# Nanobody replacements against an Erysipelotrichales CXXX repeat peptide modification system protein

Target sequence: MTARQVVKKISDEERIRIDTILEKKHALENLEKISNQLSDNSLIKLDKEYKTTLEQYKQIWLELFETYALSADKDWKINLLTNEIYTDDN

Starting nanobody, numbered sequentially along the chain: EVQLQESGGGLVQAGGSLRLSCAASGSFFHAYDIGWYRQAPGKQREVVAVISSDGSTKYVDSVKGRFTISRDNAKNTVYLQMNSLKPEDTAVYYCNVAGLPPGFSGEWGKGTLVTVSS

The predicted pose of the binder on its target:
């Protein structure tokens, strides 16, 4: 187990953006669990919305990498209770 | 969430072939770009190949023409076919989501060891 390093603190505005996208992502994943109960149109829409949500999440992280000068070769995570960006990698 | 497990490593002579598998569990596997990475002793982990959700592929120059990444969305699996193996390819091989930042997909697996003897 590698020691956790806390490197940066994000703003509340950045946290809210991430929270909102993750909440949508989890809701879509929960809908997929009942995909056999969804119409074909709903399944197409679900797939499109999930892909859009992943692109939004990717965009937020690209902005965080630039804003906080994060190294691309490390596994960065966020604690949304403390607004801390951290890594277990050394 | 997508969780990935590597298999297929082993000992092979130079010039030989191996096929690595990356088995996924979790939701929406087909929506993710998946990469194979490797880490030789004492070196940083490096990208080897990436396959996008749309099936397009990219390779590091040192493996072009020898390695092929492919995916089977019905089996939730990504493969790395490694041909014309060289001792320099010796490393622990890992798969993970690609094109998204760390902290999204979870943690790296244990990897699968590939040893290429001369």
């Amino acid at each position: 187990m590698t020691a956790r390093q806390v490197v940066k603190k994000i703003s509340d505005e950045e946290r809210i953006r991430i929270d909102t996208i993750l909440e949508k992502k989890h809701a879509l994943e929960n809908l997929e669990k009942i995909s056999n109960q969804l119409s074909d149109n709903s399944l197409i829409k679900l797939d499109k919305e999930y892909k859009t949500t992943l692109e939004q999440y990717k965009q937020i992280w690209l902005e965080l990498f630039e804003t906080y000068a994060l190294s691309a070769d490390k596994d960065w995570k966020i604690n949304l209770l403390t607004n801390e960006i951290y890594t277990d990698d050394n | 969430e997508v969780q990935l497990q590597e298999s297929g490593g082993g000992l092979v002579q130079a010039g030989g072939s191996l096929r690595l598998s990356c088995a996924a569990s979790g939701s929406f596997f087909h929506a993710y770009d998946i990469g194979w990475y490797r880490q030789a002793p004492g070196k940083q982990r490096e990208v080897v190949a990436v396959i996008s959700s749309d099936g397009s592929t990219k390779y590091v120059d040192s493996v072009k023409g020898r390695f092929t990444i492919s995916r089977d969305n019905a089996k939730n699996t990504v493969y790395l076919q490694m041909n014309s193996l060289k001792p320099e390819d010796t490393a622990v091989y890992y798969c993970n989501v690609a094109g998204l930042p760390p902290g999204f997909s979870g943690e790296w697996g244990k990897g699968t060891l590939v040893t290429v003897s001369s």

All structures and effects described here are model-based predictions, and none was tested experimentally.

## A31→L/F104→Q

With A31→L/F104→Q, predicted association with the target was strongly favored over that of the starting nanobody. In CDR1, leucine covered target Y50 and K51 as alanine had. In CDR3, F104 had rested against target K25, L54 and Y57, whereas glutamine lay against W61 and hydrogen-bonded to Y57 and the W76 backbone. Binder Y32 also gained a hydrogen bond to target K25. Both the larger nonpolar side chain and the new polar anchoring may have helped. This mutant became the template.

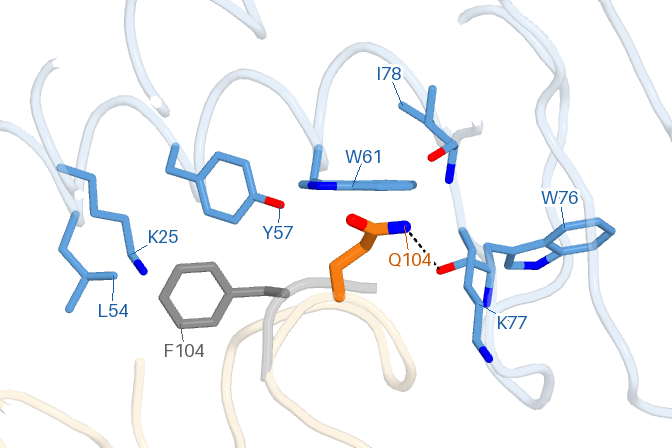
F104→Q, with the old side chain in gray, the new one in orange, and target residues including Y57, W61 and W76 in blue. Throughout, dashed lines are the polar contacts of just the one model drawn; the text goes by what most predictions agree on, which may be fewer bonds.

## Y32→F/G103→S

Carrying Y32→F/G103→S, the binder was impaired in predicted binding relative to the template. Phenylalanine preserved the CDR1 ring contact with target Y50 and L54 but, lacking a hydroxyl, lost the hydrogen bonds to K25 and Y50. In CDR3, where glycine had only grazed the target, serine hydrogen-bonded to D75 and touched K77. These gains apparently did not offset the losses, which included the framework bonds from binder E1 to target E29 and binder W108 to target D75.

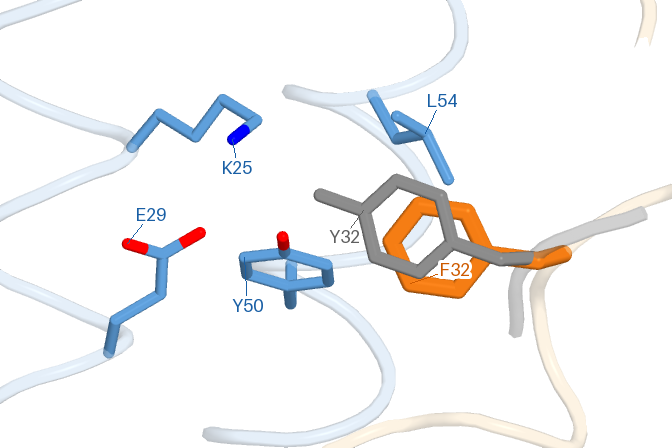
Y32→F beside target K25, Y50 and L54.

## S27→D/Y32→F

The S27→D/Y32→F mutant was expected to bind far less avidly than the template. It could not be placed reliably on the target, so no new contacts were available to explain the result. Both CDR1 replacements removed hydrogen-bonding hydroxyls: binder S27 had bonded to target E32, and binder Y32 to target K25 and Y50.

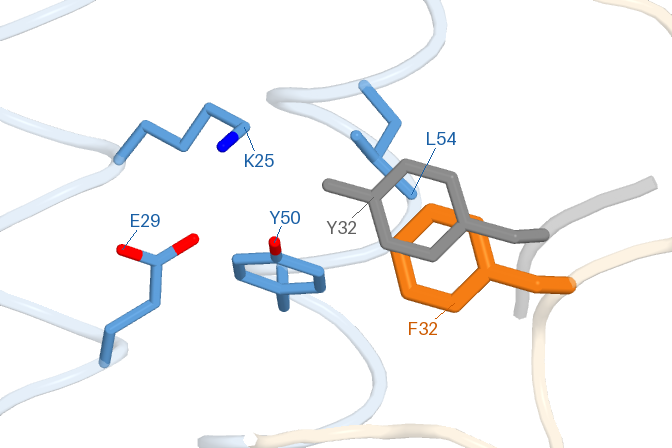
Y32→F with target K25, E29, Y50 and L54.

## L31→V/G99→Q

L31→V/G99→Q seemed to diminish predicted affinity sharply. Valine still met target Y50 and K51, and glutamine in CDR3, like glycine before it, hardly reached target K58, so local contacts explained little. Elsewhere, binder Y32 lost its bond to target K25, while binder L100 and P101 left target K58 and F65, respectively. Despite new contacts with target L62 and D75, the loops may have been less well seated than in the template.

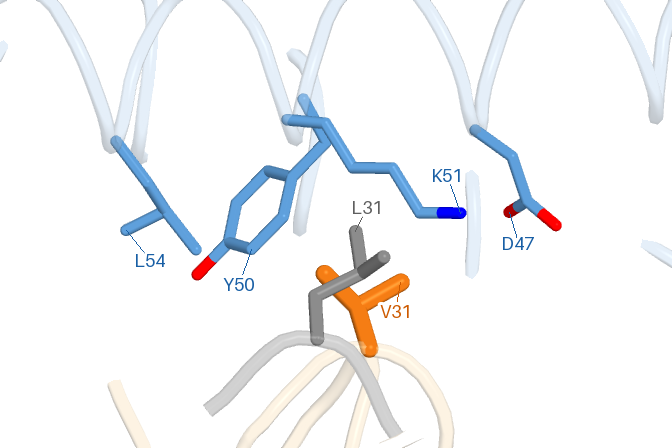
L31→V near target D47, Y50, K51 and L54.

## I34→M/G103→S

For the binder carrying I34→M/G103→S, modelled association was favored over that of the template. Neither residue at CDR1 position 34 made lasting contact with the target. S103 again replaced a glancing glycine contact with side-chain and backbone hydrogen bonds to target D75 and packing against K77, this time with binder Y32 intact. A small hydroxyl suits a carboxylate partner and plausibly contributed, although an indirect effect of methionine could not be excluded. This mutant became the template.

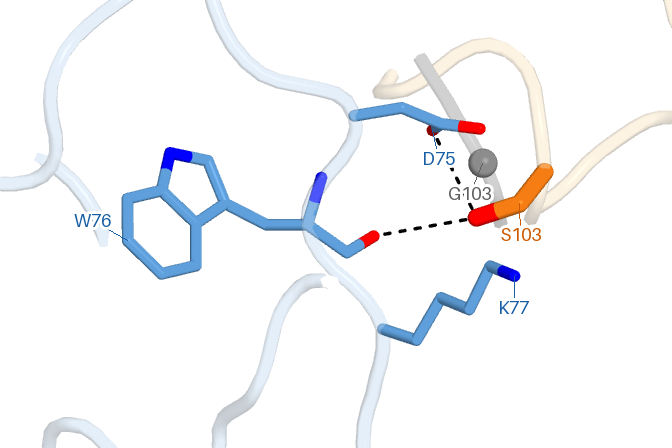
G103→S beside target D75, W76 and K77.

## S27→D/Y32→F with M34 and S103

Carrying S27→D/Y32→F, the binder was greatly impaired in computed binding relative to the new template. Aspartate exchanged serine's hydrogen bond to target E32 for a close approach of like charges. Phenylalanine stayed against target Y50 and L54 but could not hydrogen-bond to Y50. Either change could have been costly, and this pairing did not separate them.

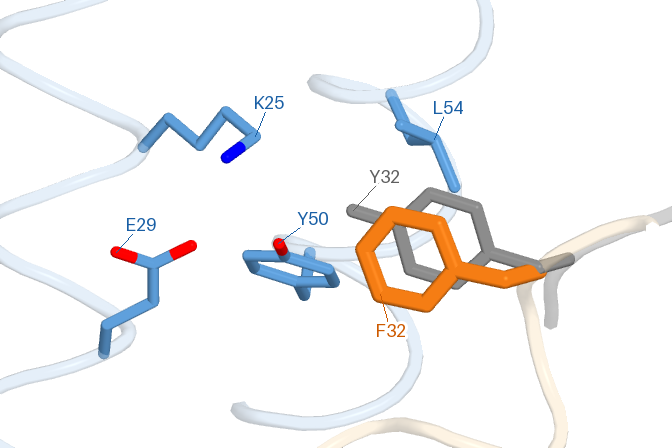
Y32→F among target K25, E29, Y50 and L54.

## L31→F/P101→S

The L31→F/P101→S mutant was predicted to bind much less avidly than the template. No dependable binding geometry emerged, leaving only the old contacts as a guide. P101 in CDR3 had nestled against target W61, F65 and W76, an aromatic surface that a small polar serine would probably cover poorly. Phenylalanine may also have been too bulky for leucine's place against target Y50 and K51.

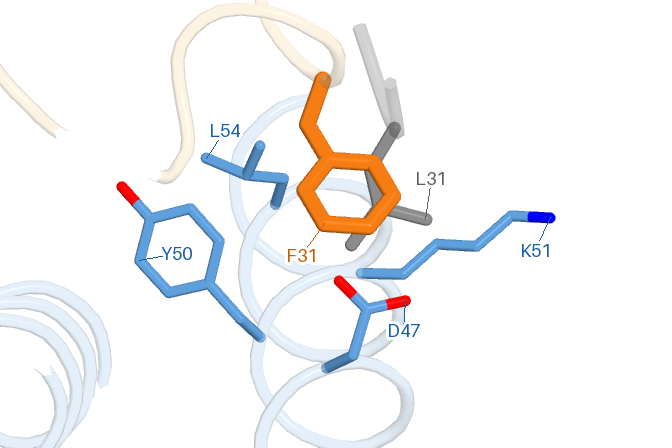
L31→F with target D47, Y50, K51 and L54.

## L31→D/Q104→S

In the model, L31→D/Q104→S appeared to lower affinity far below that of the template. Aspartate kept leucine's contacts with target Y50 and K51 but brought a negative charge near D47. Serine, presumably too short, maintained none of glutamine's interactions with target Y57, W61 and W76. Neighboring binder S103 also lost its hydrogen bonds to target D75, suggesting a wider loosening of CDR3.

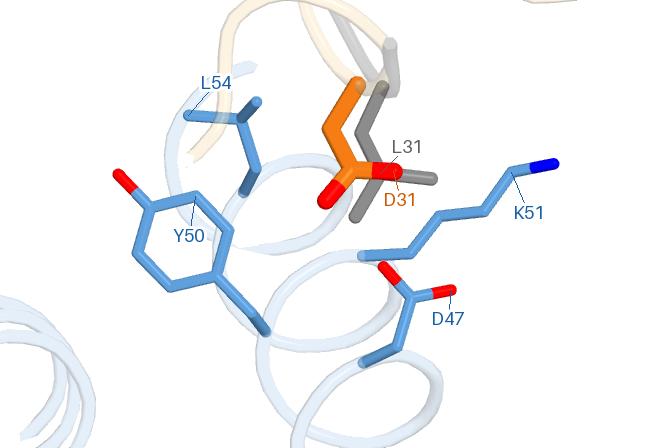
L31→D beside target D47, Y50 and K51.

## S27→G/Y32→V

With S27→G/Y32→V, predicted association was heavily disfavored relative to the template. Glycine gave up the hydrogen bond to target E32 and scarcely touched it. Valine merely brushed target L54, losing both the ring packing and the hydrogen bond that tyrosine had made with Y50. The smaller side chains probably left CDR1 with too little hold on the target helices.

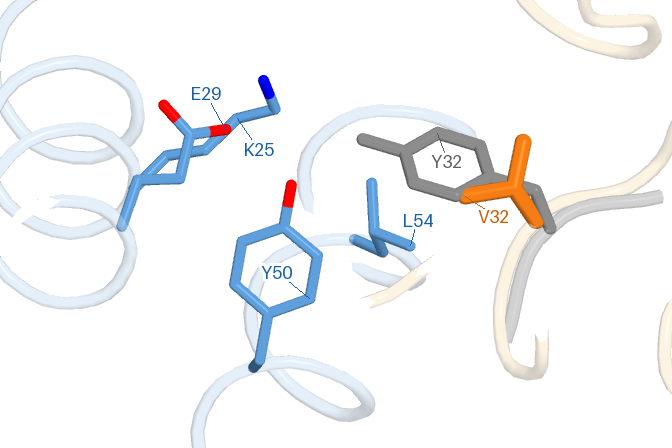
Y32→V near target K25, Y50 and L54.

## S103→L/Q104→F

Carrying S103→L/Q104→F, the binder was weaker in modelled binding than the template. Leucine left serine's partners, target D75 and K77, for Y57, while phenylalanine settled against target L22 and Y57. The hydrogen bonds from both positions disappeared, as did a salt bridge between binder D33 and target K58. Hydrophobic contact seemed an inadequate substitute for these polar interactions.

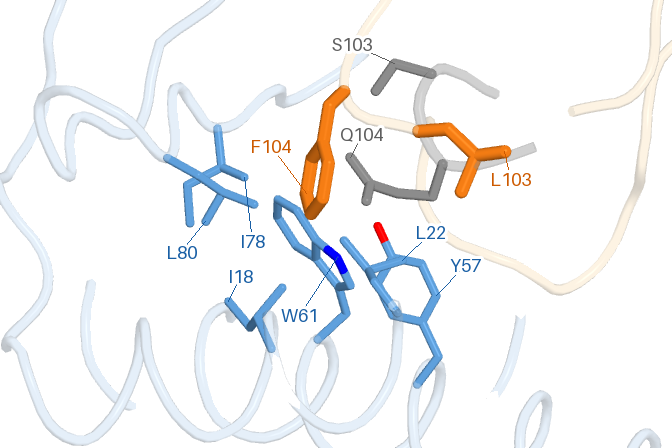
S103→L/Q104→F near target L22, Y57 and W61, with the old binder superimposed on the new pose.

## F28→L/S103→D

The F28→L/S103→D mutant was expected to bind far less avidly than the template. Its position on the target was too uncertain for contacts to be assigned. F28 in CDR1 had spanned target E29, E32, L46 and Y50, a patch that leucine might fill incompletely. Aspartate at 103 might have repelled target D75, to which serine had hydrogen-bonded.

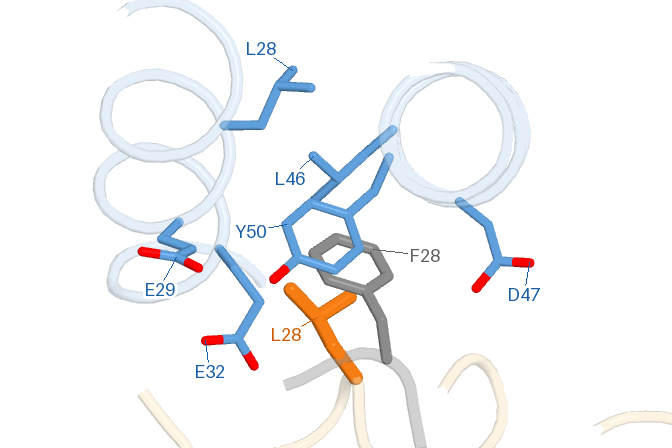
F28→L among target E29, E32, L46 and Y50.

## Y32→L/Q104→F

Y32→L/Q104→F seemed to diminish computed affinity relative to the template. Leucine retained target L54 but lost tyrosine's packing and hydrogen bond with Y50. Phenylalanine returned to its original partners, target K25, L54 and Y57, without glutamine's hydrogen bonds. Binder L100 also withdrew from target Y57 and W61, and binder D33 lost its salt bridge, so both loops may have shared the cost.

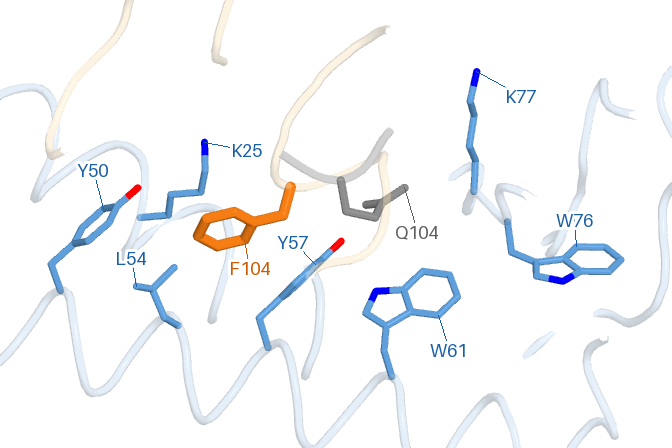
Q104→F with target K25, L54, Y57 and W61.

## S103→G/Q104→F

For the binder carrying S103→G/Q104→F, predicted association was disfavored relative to the template. These replacements restored the starting CDR3: glycine formed a backbone hydrogen bond with target W76, and phenylalanine lay against K25, L54 and Y57. Binder L100 and P101 lost some of their aromatic contacts. Because binder L31 and M34 remained, the comparison supported the serine and glutamine as a pair, probably through their hydrogen bonds and the seating of the loop.

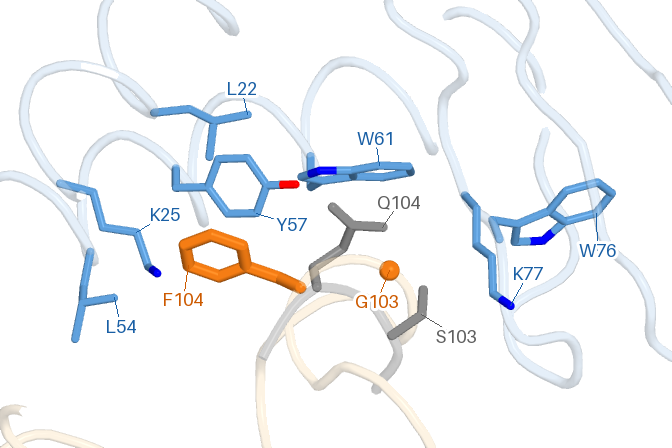
S103→G/Q104→F beside target K25, L54, Y57 and W76.

## H30→N/G99→D

Carrying H30→N/G99→D, the binder fell behind the template in predicted binding. Aspartate formed a salt bridge with target K58, which glycine had only skimmed. In CDR1, asparagine lost histidine's hydrogen bond to target D47 and found no stable partner. That loss may have outweighed the salt bridge, or the loop may have needed glycine's flexibility at 99, which would also fit the earlier G99→Q mutant.

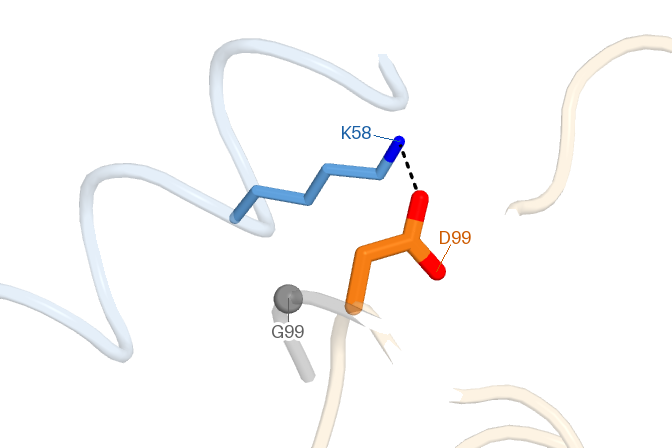
G99→D beside target K58.

## S27→D/S105→G

The S27→D/S105→G mutant was predicted to bind more avidly than the template. The contacts did not readily explain this. Aspartate again traded a hydrogen bond to target E32 for an approach of like charges, and neither residue at CDR3 position 105 engaged the target steadily. Binder P101 gained contact with target D75, perhaps because glycine let the loop adjust. The result suggested that Y32→F had contributed to the earlier S27→D/Y32→F losses, without showing that aspartate itself helped. This mutant became the template.

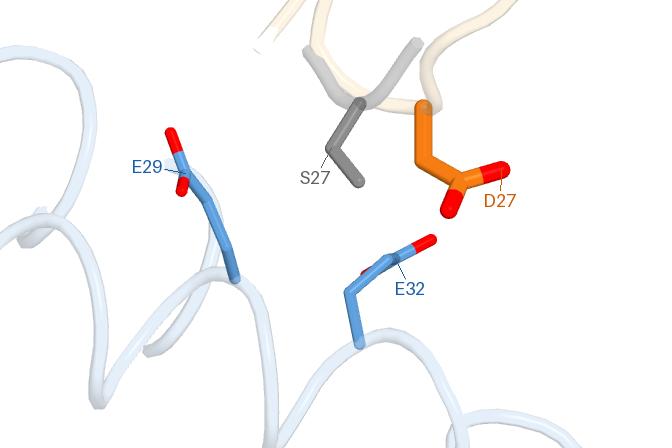
S27→D beside target E29 and E32.

## D27→S/Q104→L

D27→S/Q104→L appeared to reduce modelled affinity greatly relative to the template. Serine removed the like-charge pairing with target E32 and recovered the hydrogen bond. Leucine touched target Y57 but lost glutamine's hydrogen bonds and its contact with W61. Binder D33 lost its salt bridge, and binder L100 left target Y57 and W61. Since serine at 27 had served in earlier templates, Q104→L was the likelier cause.

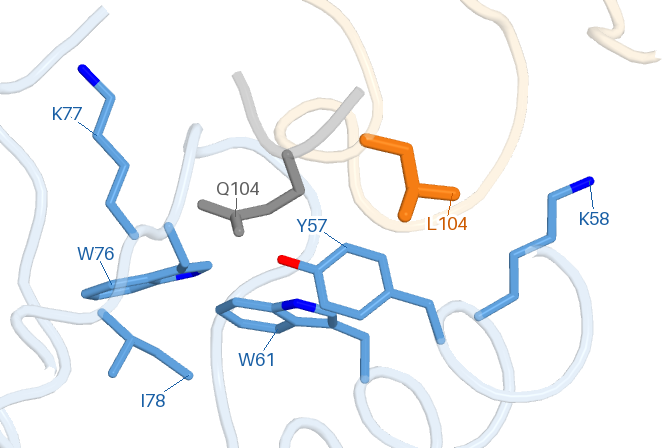
Q104→L among target Y57, K58, W61 and W76.

## The A31→L/F104→Q/I34→M/G103→S/S27→D/S105→G design

The best design was the template established by S27→D/S105→G. It was predicted to bind far better than the starting nanobody, and its interface was modelled with confidence.

Final sequence: EVQLQESGGGLVQAGGSLRLSCAASGDFFHLYDMGWYRQAPGKQREVVAVISSDGSTKYVDSVKGRFTISRDNAKNTVYLQMNSLKPEDTAVYYCNVAGLPPSQGGEWGKGTLVTVSS

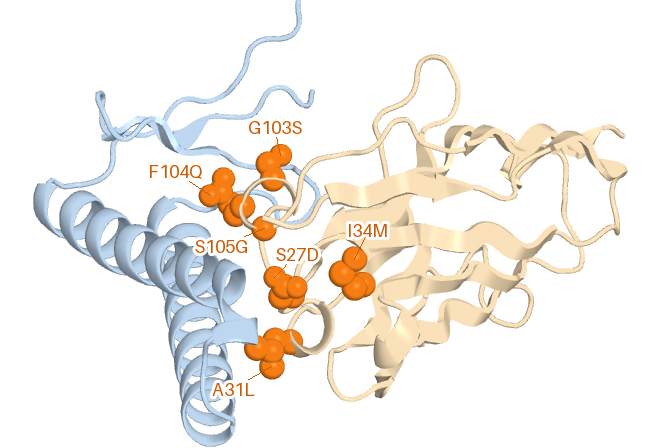
The whole final complex, with the target in pale blue, the binder in pale orange, and side chains that differ from the start as orange spheres.

## What the predictions favored

In CDR1, the predictions favored aromatic side chains against the target helices: binder F28 across target E29, E32, L46 and Y50, and binder Y32 with its ring on target Y50 and L54 and its hydroxyl available to K25 and Y50. Around them, binder L31 covered target Y50 and K51, while binder H30 and D33 supplied polar partners for target D47 and K58, respectively.

In CDR3, they favored a nonpolar stretch followed by a polar one. Binder L100 and P101 covered the target's aromatic patch of Y57, W61, F65 and W76. Position 103 suited a small hydrogen-bond donor for target D75, and position 104 an amide long enough to reach target Y57 and the W76 backbone. Binder D27, M34 and G105 were retained without clear individual benefit.

Because replacements came in pairs, single-position preferences remained inferences. Still, every mutant that gave up binder Y32 or Q104 was predicted to bind worse, as were both that replaced G99. On thinner evidence, the predictions also argued against shrinking binder F28, making position 101 polar, or placing an acid at 31 or 103, close to target D47 or D75.